Student: The target is a bacterial DUF2442 domain-containing protein: MSILIQNEPLAYDIKFNDDELMVFLKDGRTLNVPLVWYPSLENATKEELENYELLGDGEGIHWIDLDEDLSIKGFFQGIPMSEGEVA

The starting binder is a nanobody, numbered sequentially along its chain: DVQLVESGGGLVQPGGSLRLSCAASGRSVDDGVMGWFRQAPGKEREFIGAITVRFAITYYALSEYGRFTISRDNSKNTLYLQMNSLRPEDTAVYYCAAVVYNNGDYDNYDEYWGQGTLVTVSS

Here is the predicted structure of the unmutated complex.
């Protein structure tokens, strides 16, 4: 039962600014994700960033114009995006 | 194994600021998460916030709205907790913790704790 790693971290909304992606979780927490590690998002226009969909029941985020997928569970576990989601 | 050593605790007046440090040594924490907890006398341990090491993703308990900031200096392998606008209710022992994933298995991890550093907020 380590709160450092969330078992079922599900997103319901996201927001962003020039430096960070903010992911709002159903349990009330907010993740602050530095965009510097995600060049496709960092270089994207506001319109491209707003064109997203939540995958599953909030398990992931997909940006349609950028063809970029991020796993919410992966953020908590600190895994690289290229390794994808853990079953 | 990871050794975590907190420092920077002490007596501070209400409204003051304090920065806690947690030096990590031993096993690499690059594939892990580090965070801060606290425990006031007679209360249960309370989560404050955390940062993922590789991508510096931060998250906080809602109760700490805006006053506390977590950061990490990779070159020093040190986690920080910046506490501002301190109140007497922030008096507690502050603990550093880390989770480190075993290579290739994100469901298999080890968890490490420091011994804590006392923060007293009193005039």
């Amino acid at each position: 039962m380590s709160i450092l790693i969330q078992n079922e971290p599900l997103a319901y909304d996201i927001k962003f600014n020039d430096d960070e992606l903010m992911v709002f979780l159903k349990d009330g927490r907010t993740l602050n994700v530095p965009l510097v590690w995600y060049p496709s998002l960092e270089n994207a226009t506001k319109e491209e960033l707003e064109n997203y969909e939540l995958l599953g029941d909030g398990e992931g985020i997909h940006w349609i114009d950028l063809d970029e997928d991020l796993s919410i569970k992966g953020f908590f576990q600190g895994i690289p995006m290229s390794e994808g989601e853990v079953a | 194994d990871v050794q975590l050593v907190e420092s920077g605790g002490g007596l501070v007046q209400p409204g003051g600021s304090l920065r806690l440090s947690c030096a990590a040594s031993g096993r690499s924490v690059d594939d892990g998460v580090m965070g801060w907890f606290r425990q006031a006398p007679g209360k249960e341990r309370e989560f404050i916030g955390a940062i993922t090491v590789r991508f510096a993703i931060t998250y906080y308990a809602l109760s700490e709205y805006g006053r506390f900031t977590i950061s990490r200096d990779n070159s020093k392998n040190t986690l920080y907790l910046q506490m501002n606008s301190l109140r007497p209710e922030d008096t507690a022992v502050y603990y550093c913790a880390a989770v480190v994933y075993n290579n290739g298995d994100y469901d298999n991890y080890d968890e490490y704790w420091g011994q804590g550093t006392l923060v007293t907020v009193s005039s």

Tutor: All the structures and shifts in binding discussed here come from computation, not from measurement.

Student: What happens in the first round, with asparagine in place of the binder's Thr52?

Tutor: It is predicted to bind worse. Thr52, in CDR2, rests against the target's Phe76, and the variant cannot be placed reliably on the target. Asparagine lacks threonine's methyl group, so it may be too polar for this aromatic neighbour.

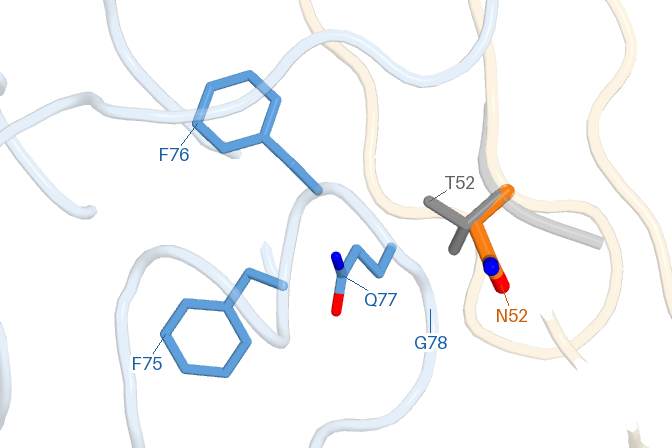
Asparagine in place of Thr52 near target Phe75 and Phe76, with the old side chain gray, the new one orange and target residues blue. In every panel, a dashed line is a polar contact in that particular model; only those that persist from model to model count as bonds in the text.

Student: How about lysine in place of Ile57, tryptophan in place of Tyr106 and threonine in place of Tyr109?

Tutor: That ranks lower than the baseline, which is still the starting design. Ile57 in CDR2 touches target Val33 and Phe75. In CDR3, Tyr106 meets target Gln77 and Ile79, and Tyr109 meets target Ile5. The variant has no dependable pose. A charge on a greasy patch could be responsible, but these mutations cannot be judged separately.

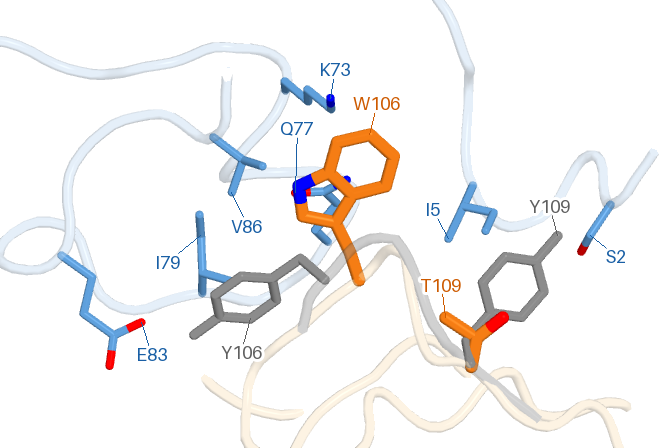
Tryptophan in place of Tyr106 and threonine in place of Tyr109, overlaid on the earlier pose near target Ile5, Gln77 and Ile79.

Student: And leucine in place of Ala50?

Tutor: It comes out behind in the prediction. Ala50, in CDR2, only grazes target Leu4. Leucine might simply be too large for the space, though the new complex is too uncertain to show that.

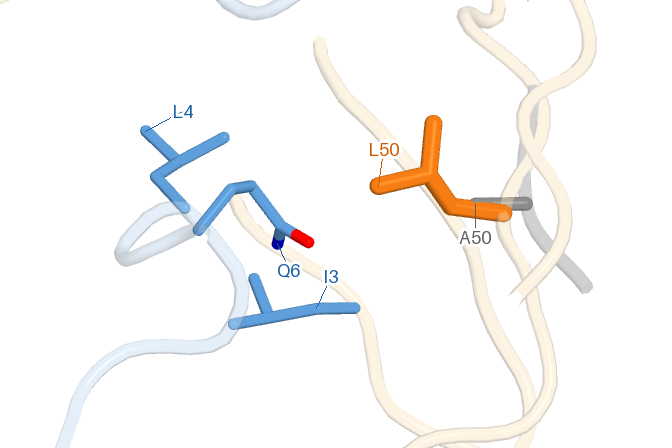
Leucine in place of Ala50, with target Ile3, Leu4 and Gln6.

Student: What about leucine in place of the binder's Val33, with alanine in place of Glu111?

Tutor: The pair is predicted to impair binding. Val33 in CDR1 lies against target Leu4, and Glu111 in CDR3 hydrogen-bonds to target Ser2. Leucine adds bulk and alanine cannot make that side-chain bond. With no trustworthy new pose, either could be the cause.

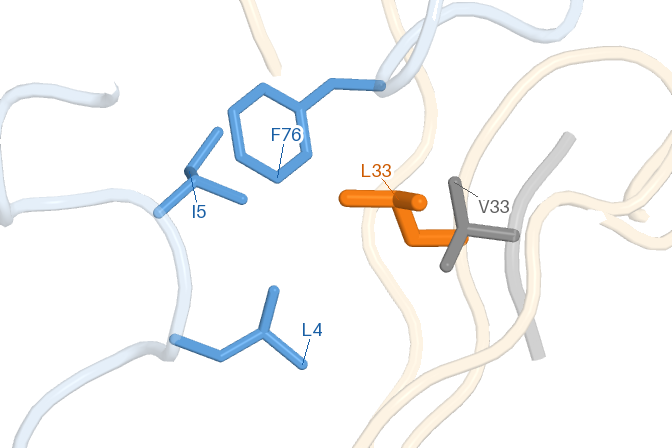
Leucine in place of binder Val33, with target Leu4, Ile5 and Phe76.

Student: Suppose the only mutation is methionine in place of Glu111?

Tutor: By the model, that is less likely to bind. Its placement is unresolved, but methionine keeps a long side chain while dropping the carboxylate, which suggests that the charge or the bond to target Ser2 is useful.

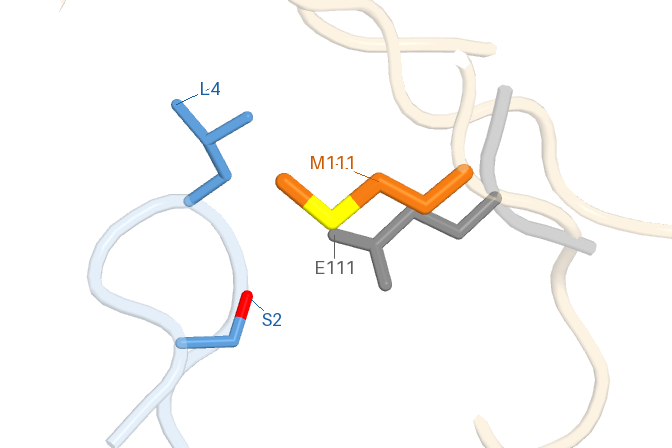
Methionine in place of Glu111, with target Ser2 and Leu4.

Student: What does asparagine in place of Thr52 do alongside tyrosine in place of Ala56?

Tutor: This ranks lower, so the starting design remains the baseline. Ala56 in CDR2 brushes target Asn32 and Pro34, and Thr52 touches target Phe76. No convincing complex emerges, so nothing indicates that the added ring compensates for the asparagine.

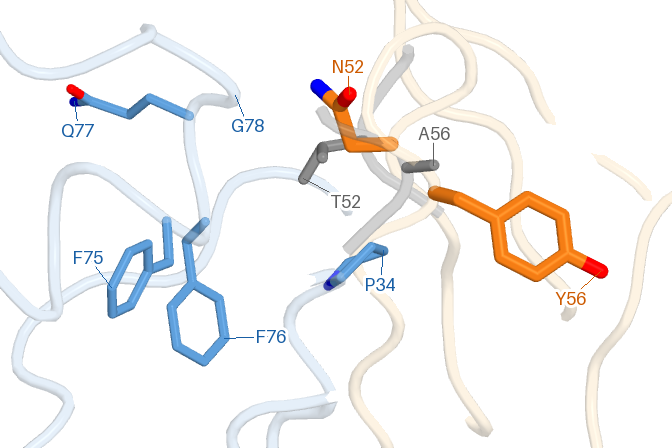
Asparagine in place of Thr52 and tyrosine in place of Ala56, with target Pro34 and Phe76.

Student: The next round has phenylalanine in place of Tyr101. How does it fare?

Tutor: It is predicted to bind far better and becomes the baseline. The tyrosine, in CDR3, lies against target Ile5 and Gln77; phenylalanine keeps both and also reaches target Phe76. Elsewhere, binder Val33 gains contact with Phe76, Arg54 meets target Gly78, and Gly104 makes a backbone hydrogen bond to Gln77. Only a hydroxyl is removed. Burying that group without a partner is costly, so the bare ring probably settles more easily among these hydrophobic side chains.

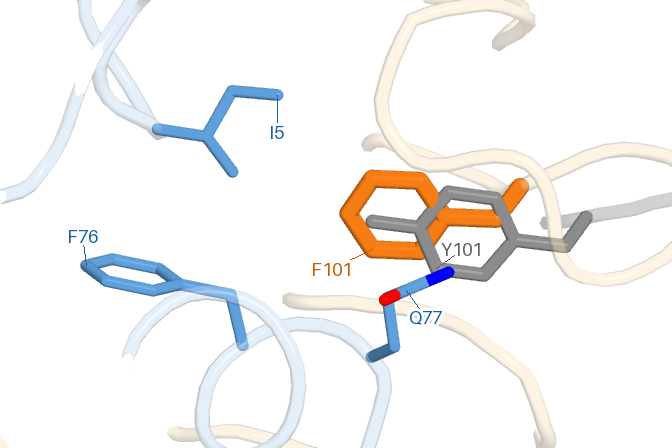
Phenylalanine in place of Tyr101, with target Ile5, Phe76 and Gln77.

Student: And histidine in place of Phe101?

Tutor: That falls far behind in the prediction. Where phenylalanine sits against target Ile5, Phe76 and Gln77, histidine yields no reliable arrangement. Its smaller, more polar ring presumably suits this patch poorly.

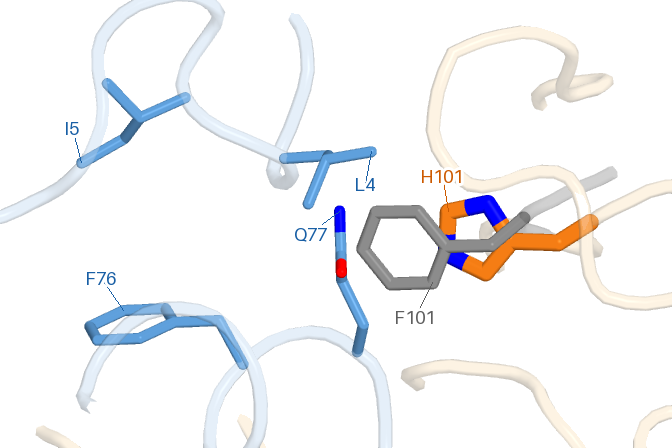
Histidine in place of Phe101, with target Ile5, Phe76 and Gln77.

Student: What about tryptophan in place of binder Val33, arginine in place of Gly35 and histidine in place of Tyr59?

Tutor: The model makes this much less likely to bind. In the baseline, Val33 touches target Leu4, Ile5 and Phe76, and Gly35, also in CDR1, skims Leu4. Tyr59 in CDR2 hydrogen-bonds to Leu4's backbone and leans on target Arg29, Leu31 and Phe76. The large CDR1 side chains may crowd Leu4, but the pose is uncertain and no single mutation can be blamed.

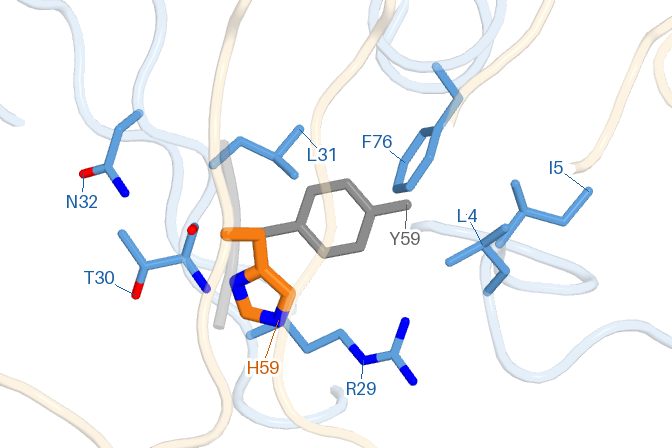
Histidine in place of Tyr59, overlaid on the earlier pose near target Leu4, Arg29, Leu31 and Phe76.

Student: How about threonine in place of Ser28, isoleucine in place of Thr52 and tyrosine in place of Phe101?

Tutor: It ranks far lower. Position 28 in CDR1 has no lasting target contact either way, and position 52 still touches target Phe76. Tyr101 keeps target Ile5 but loses Phe76 and Gln77. Binder Val33 also loses Ile5 and Phe76, and Arg54 loses target Gly78. Gains elsewhere, including hydrogen bonds to target Trp37 and Gln77, do not compensate. The restored hydroxyl is the likeliest cause, given the earlier comparison at 101 alone.

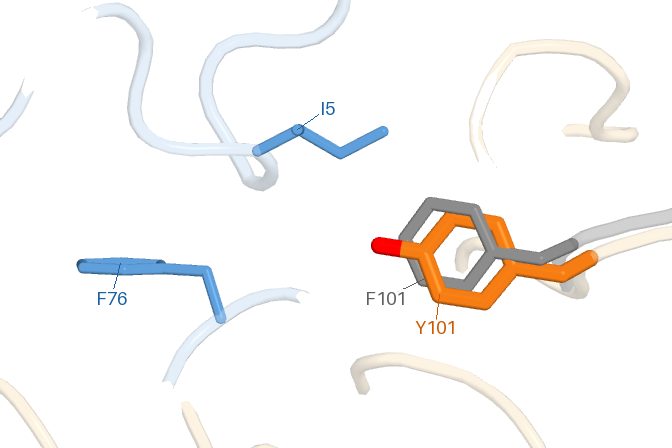
Tyrosine in place of Phe101 near target Ile5 and Phe76, with the old binder overlaid on the new pose.

Student: What comes of valine in place of Tyr59 with aspartate in place of Gly104?

Tutor: They are predicted to improve binding, and both join the baseline. Val59 keeps target Arg29 and Leu31 but gives up Phe76 and the bond to Leu4. Asp104 in CDR3 retains the backbone bond to target Gln77. Framework Tyr60 gains a backbone-to-backbone bond with target Thr30, while Phe47 loses target Ile3, Arg54 loses target Gly78 and Thr58 loses a bond to target Asn32. Valine favors extended strands and might help the backbones pair, but neither mutation is tested alone.

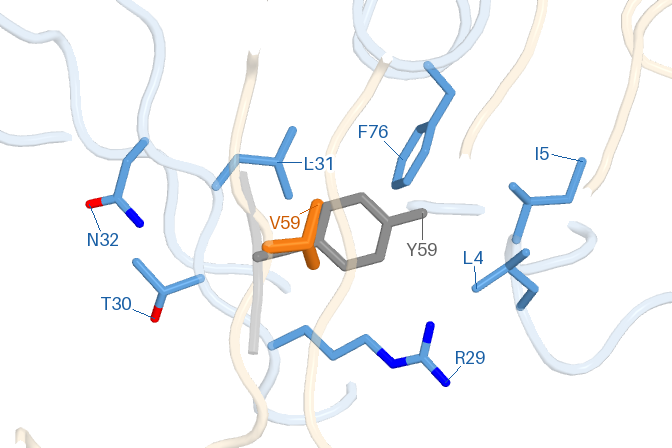
Valine in place of Tyr59, with target Leu4, Arg29, Thr30, Leu31 and Phe76.

Student: And isoleucine in place of Phe101?

Tutor: Binding is predicted to be far worse. Isoleucine holds no steady contact where the ring meets target Ile5, Phe76 and Gln77. Binder Val33 loses Ile5, Thr52 loses Phe76 and Phe47 loses target Arg29, although Val59 reaches Phe76 and Tyr106 reaches target Ile79. Hydrophobicity alone seems insufficient; the ring's flat shape and reach probably matter too.

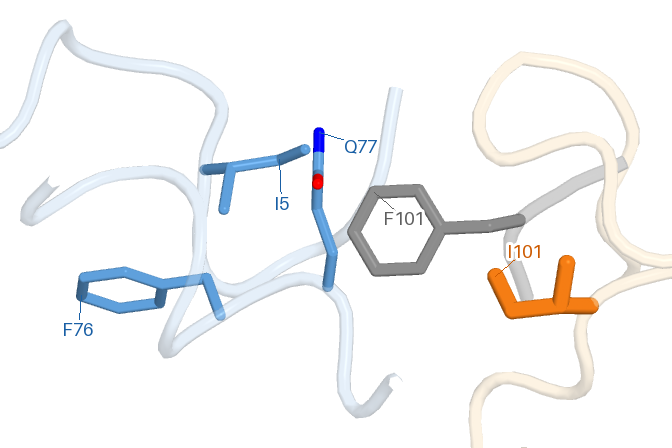
Isoleucine in place of Phe101, with target Ile5, Phe76 and Gln77.

Student: What about serine in place of Asp105 and glutamate in place of Asp107?

Tutor: This CDR3 pair comes out far behind in the prediction. Asp105 only brushes target Gln77, and Ser105 has no stable contact, nor does either residue at 107. Elsewhere, binder Val33 and Val99 lose target Ile5 and Ile57 loses target Leu31, while Thr52 gains target Gly78. The mutated residues' own contacts don't explain so large a drop; a change in loop shape is possible.

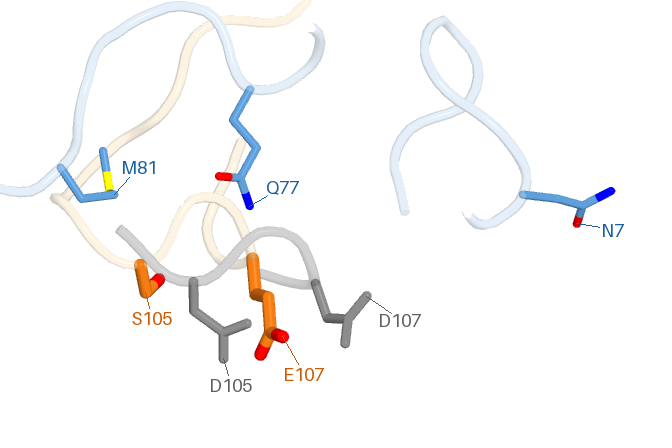
Serine in place of Asp105 and glutamate in place of Asp107, with target Asn7, Gln77 and Met81.

Student: How does the round with glycine in place of Thr58 and serine in place of Glu111 go?

Tutor: That design is far less likely to bind, by the model. Thr58 in CDR2 bonds to target Asn32 through both backbone and side chain, while Glu111 in this baseline just grazes target Leu4. The variant finds no settled position. Glycine removes the hydroxyl and may loosen the strand, though the serine could contribute as well.

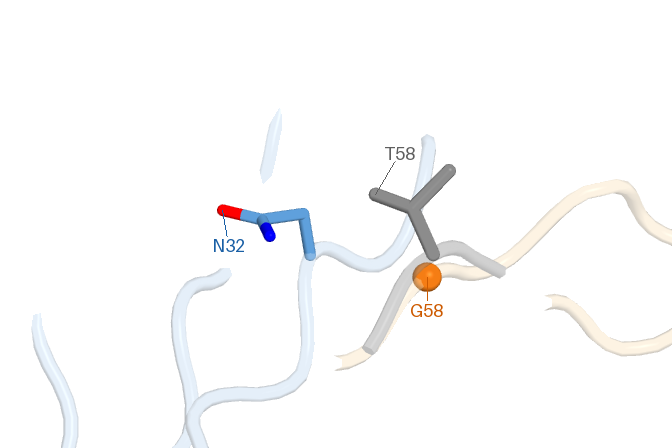
Glycine in place of Thr58, overlaid on the earlier pose beside target Asn32.

Student: And glycine in place of Phe55, valine in place of Ile57 and valine in place of Tyr109?

Tutor: Together they rank far lower. Phe55 in CDR2 covers target Trp37, Gly78, Ile79 and Pro80, whereas glycine scarcely reaches Pro34 and Trp37. Val57 keeps target Leu31 and Val33 but loses Phe75. Tyr109 rests on target Ile5, while Val109 merely skims it and Ser2. Every side chain shrinks, so lost packing is a plausible shared cause.

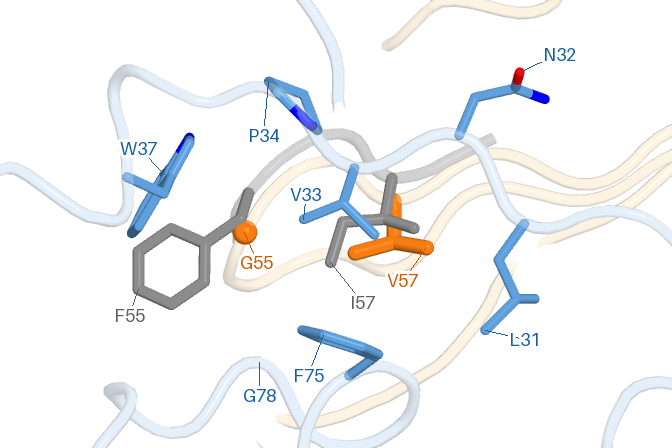
Glycine in place of Phe55 and valine in place of Ile57, with target Leu31, Val33, Trp37 and Phe75.

Student: What about isoleucine in place of Thr52, leucine in place of Phe55 and glycine in place of Asn103?

Tutor: This comes out ahead in the prediction, and all three enter the baseline. Ile52 keeps target Phe76. Leu55 preserves the packing on target Trp37 and Gly78 through Pro80, adding a backbone hydrogen bond to Trp37. Position 103 in CDR3 only grazes target Gln77 before and after, and Tyr106 gains a bond to the backbone of target Ile5. Isoleucine may suit Phe76 better, and glycine may let the loop adjust, but the credit belongs to the set.

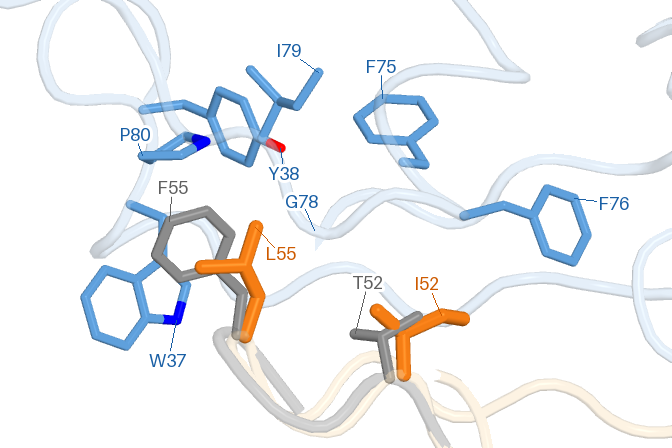
Isoleucine in place of Thr52 and leucine in place of Phe55, with target Trp37, Phe76, Ile79 and Pro80.

Student: And leucine in place of Asn102?

Tutor: Predicted binding is about the same, so the baseline keeps asparagine. Neither residue at this CDR3 position stays in contact with the target, so the added hydrophobic surface probably has nothing to engage.

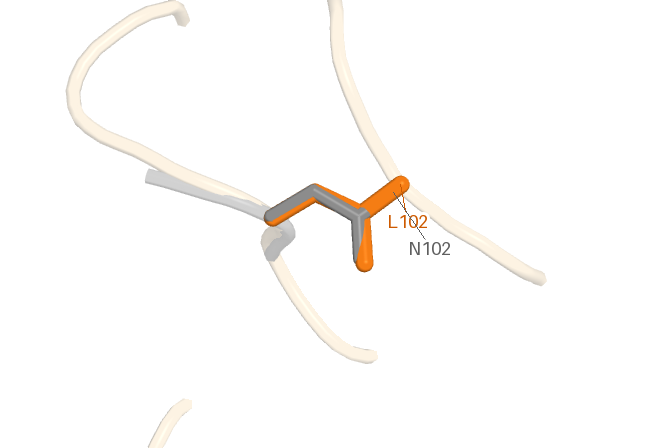
Leucine in place of Asn102, with no target residue near enough to be drawn.

Student: Which design is best overall?

Tutor: The one carrying Ile52, Leu55, Val59, Phe101, Gly103 and Asp104. It is predicted to bind far better than the start, with a confidently modelled interface.

Its sequence is: DVQLVESGGGLVQPGGSLRLSCAASGRSVDDGVMGWFRQAPGKEREFIGAIIVRLAITVYALSEYGRFTISRDNSKNTLYLQMNSLRPEDTAVYYCAAVVFNGDDYDNYDEYWGQGTLVTVSS

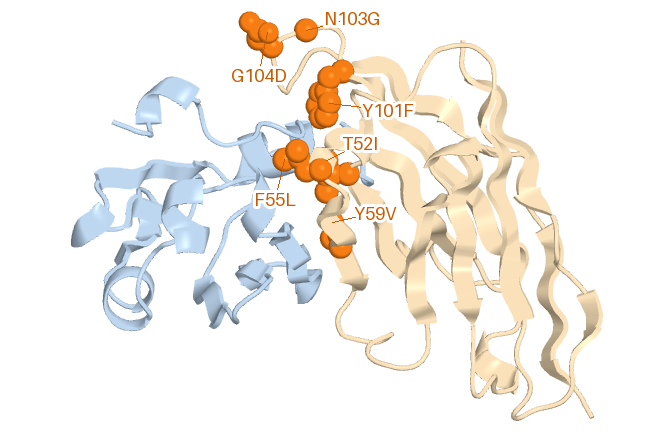
The whole final complex, with the target pale blue, the binder pale orange and side chains that differ from the start as orange spheres.

Student: So what does this target want from a binder?

Tutor: The predictions favor well-fitted hydrophobic side chains beside a stretch of paired backbone. The clearest preference is phenylalanine at binder position 101, against target Ile5, Phe76 and Gln77. Binder Val33, Phe37, Val99, Tyr109 and Trp113 surround the target's N-terminal segment, with Glu111 bonding to its Ser2, while Tyr106 bridges that segment and the target helix holding Phe76.

In CDR2, the favored design has aliphatic residues: Ile52 on target Phe76, Leu55 on Trp37 and Pro80, Ile57 on Leu31, Val33 and Phe75, and Val59 on Arg29 and Leu31. Binder Thr58, Tyr60 and Leu62 pair their backbones with target Asn32, Thr30 and Gly28.

Single mutations argue against tyrosine, histidine or isoleucine at 101, asparagine at 52, leucine at 50 and methionine at 111. Less certainly, since those mutations come in groups, the predictions favor avoiding extra bulk at 33 and 35, glycine at 55 or 58, charge at 57 and smaller residues at 109, and leaving Asp105 and Asp107 as they are.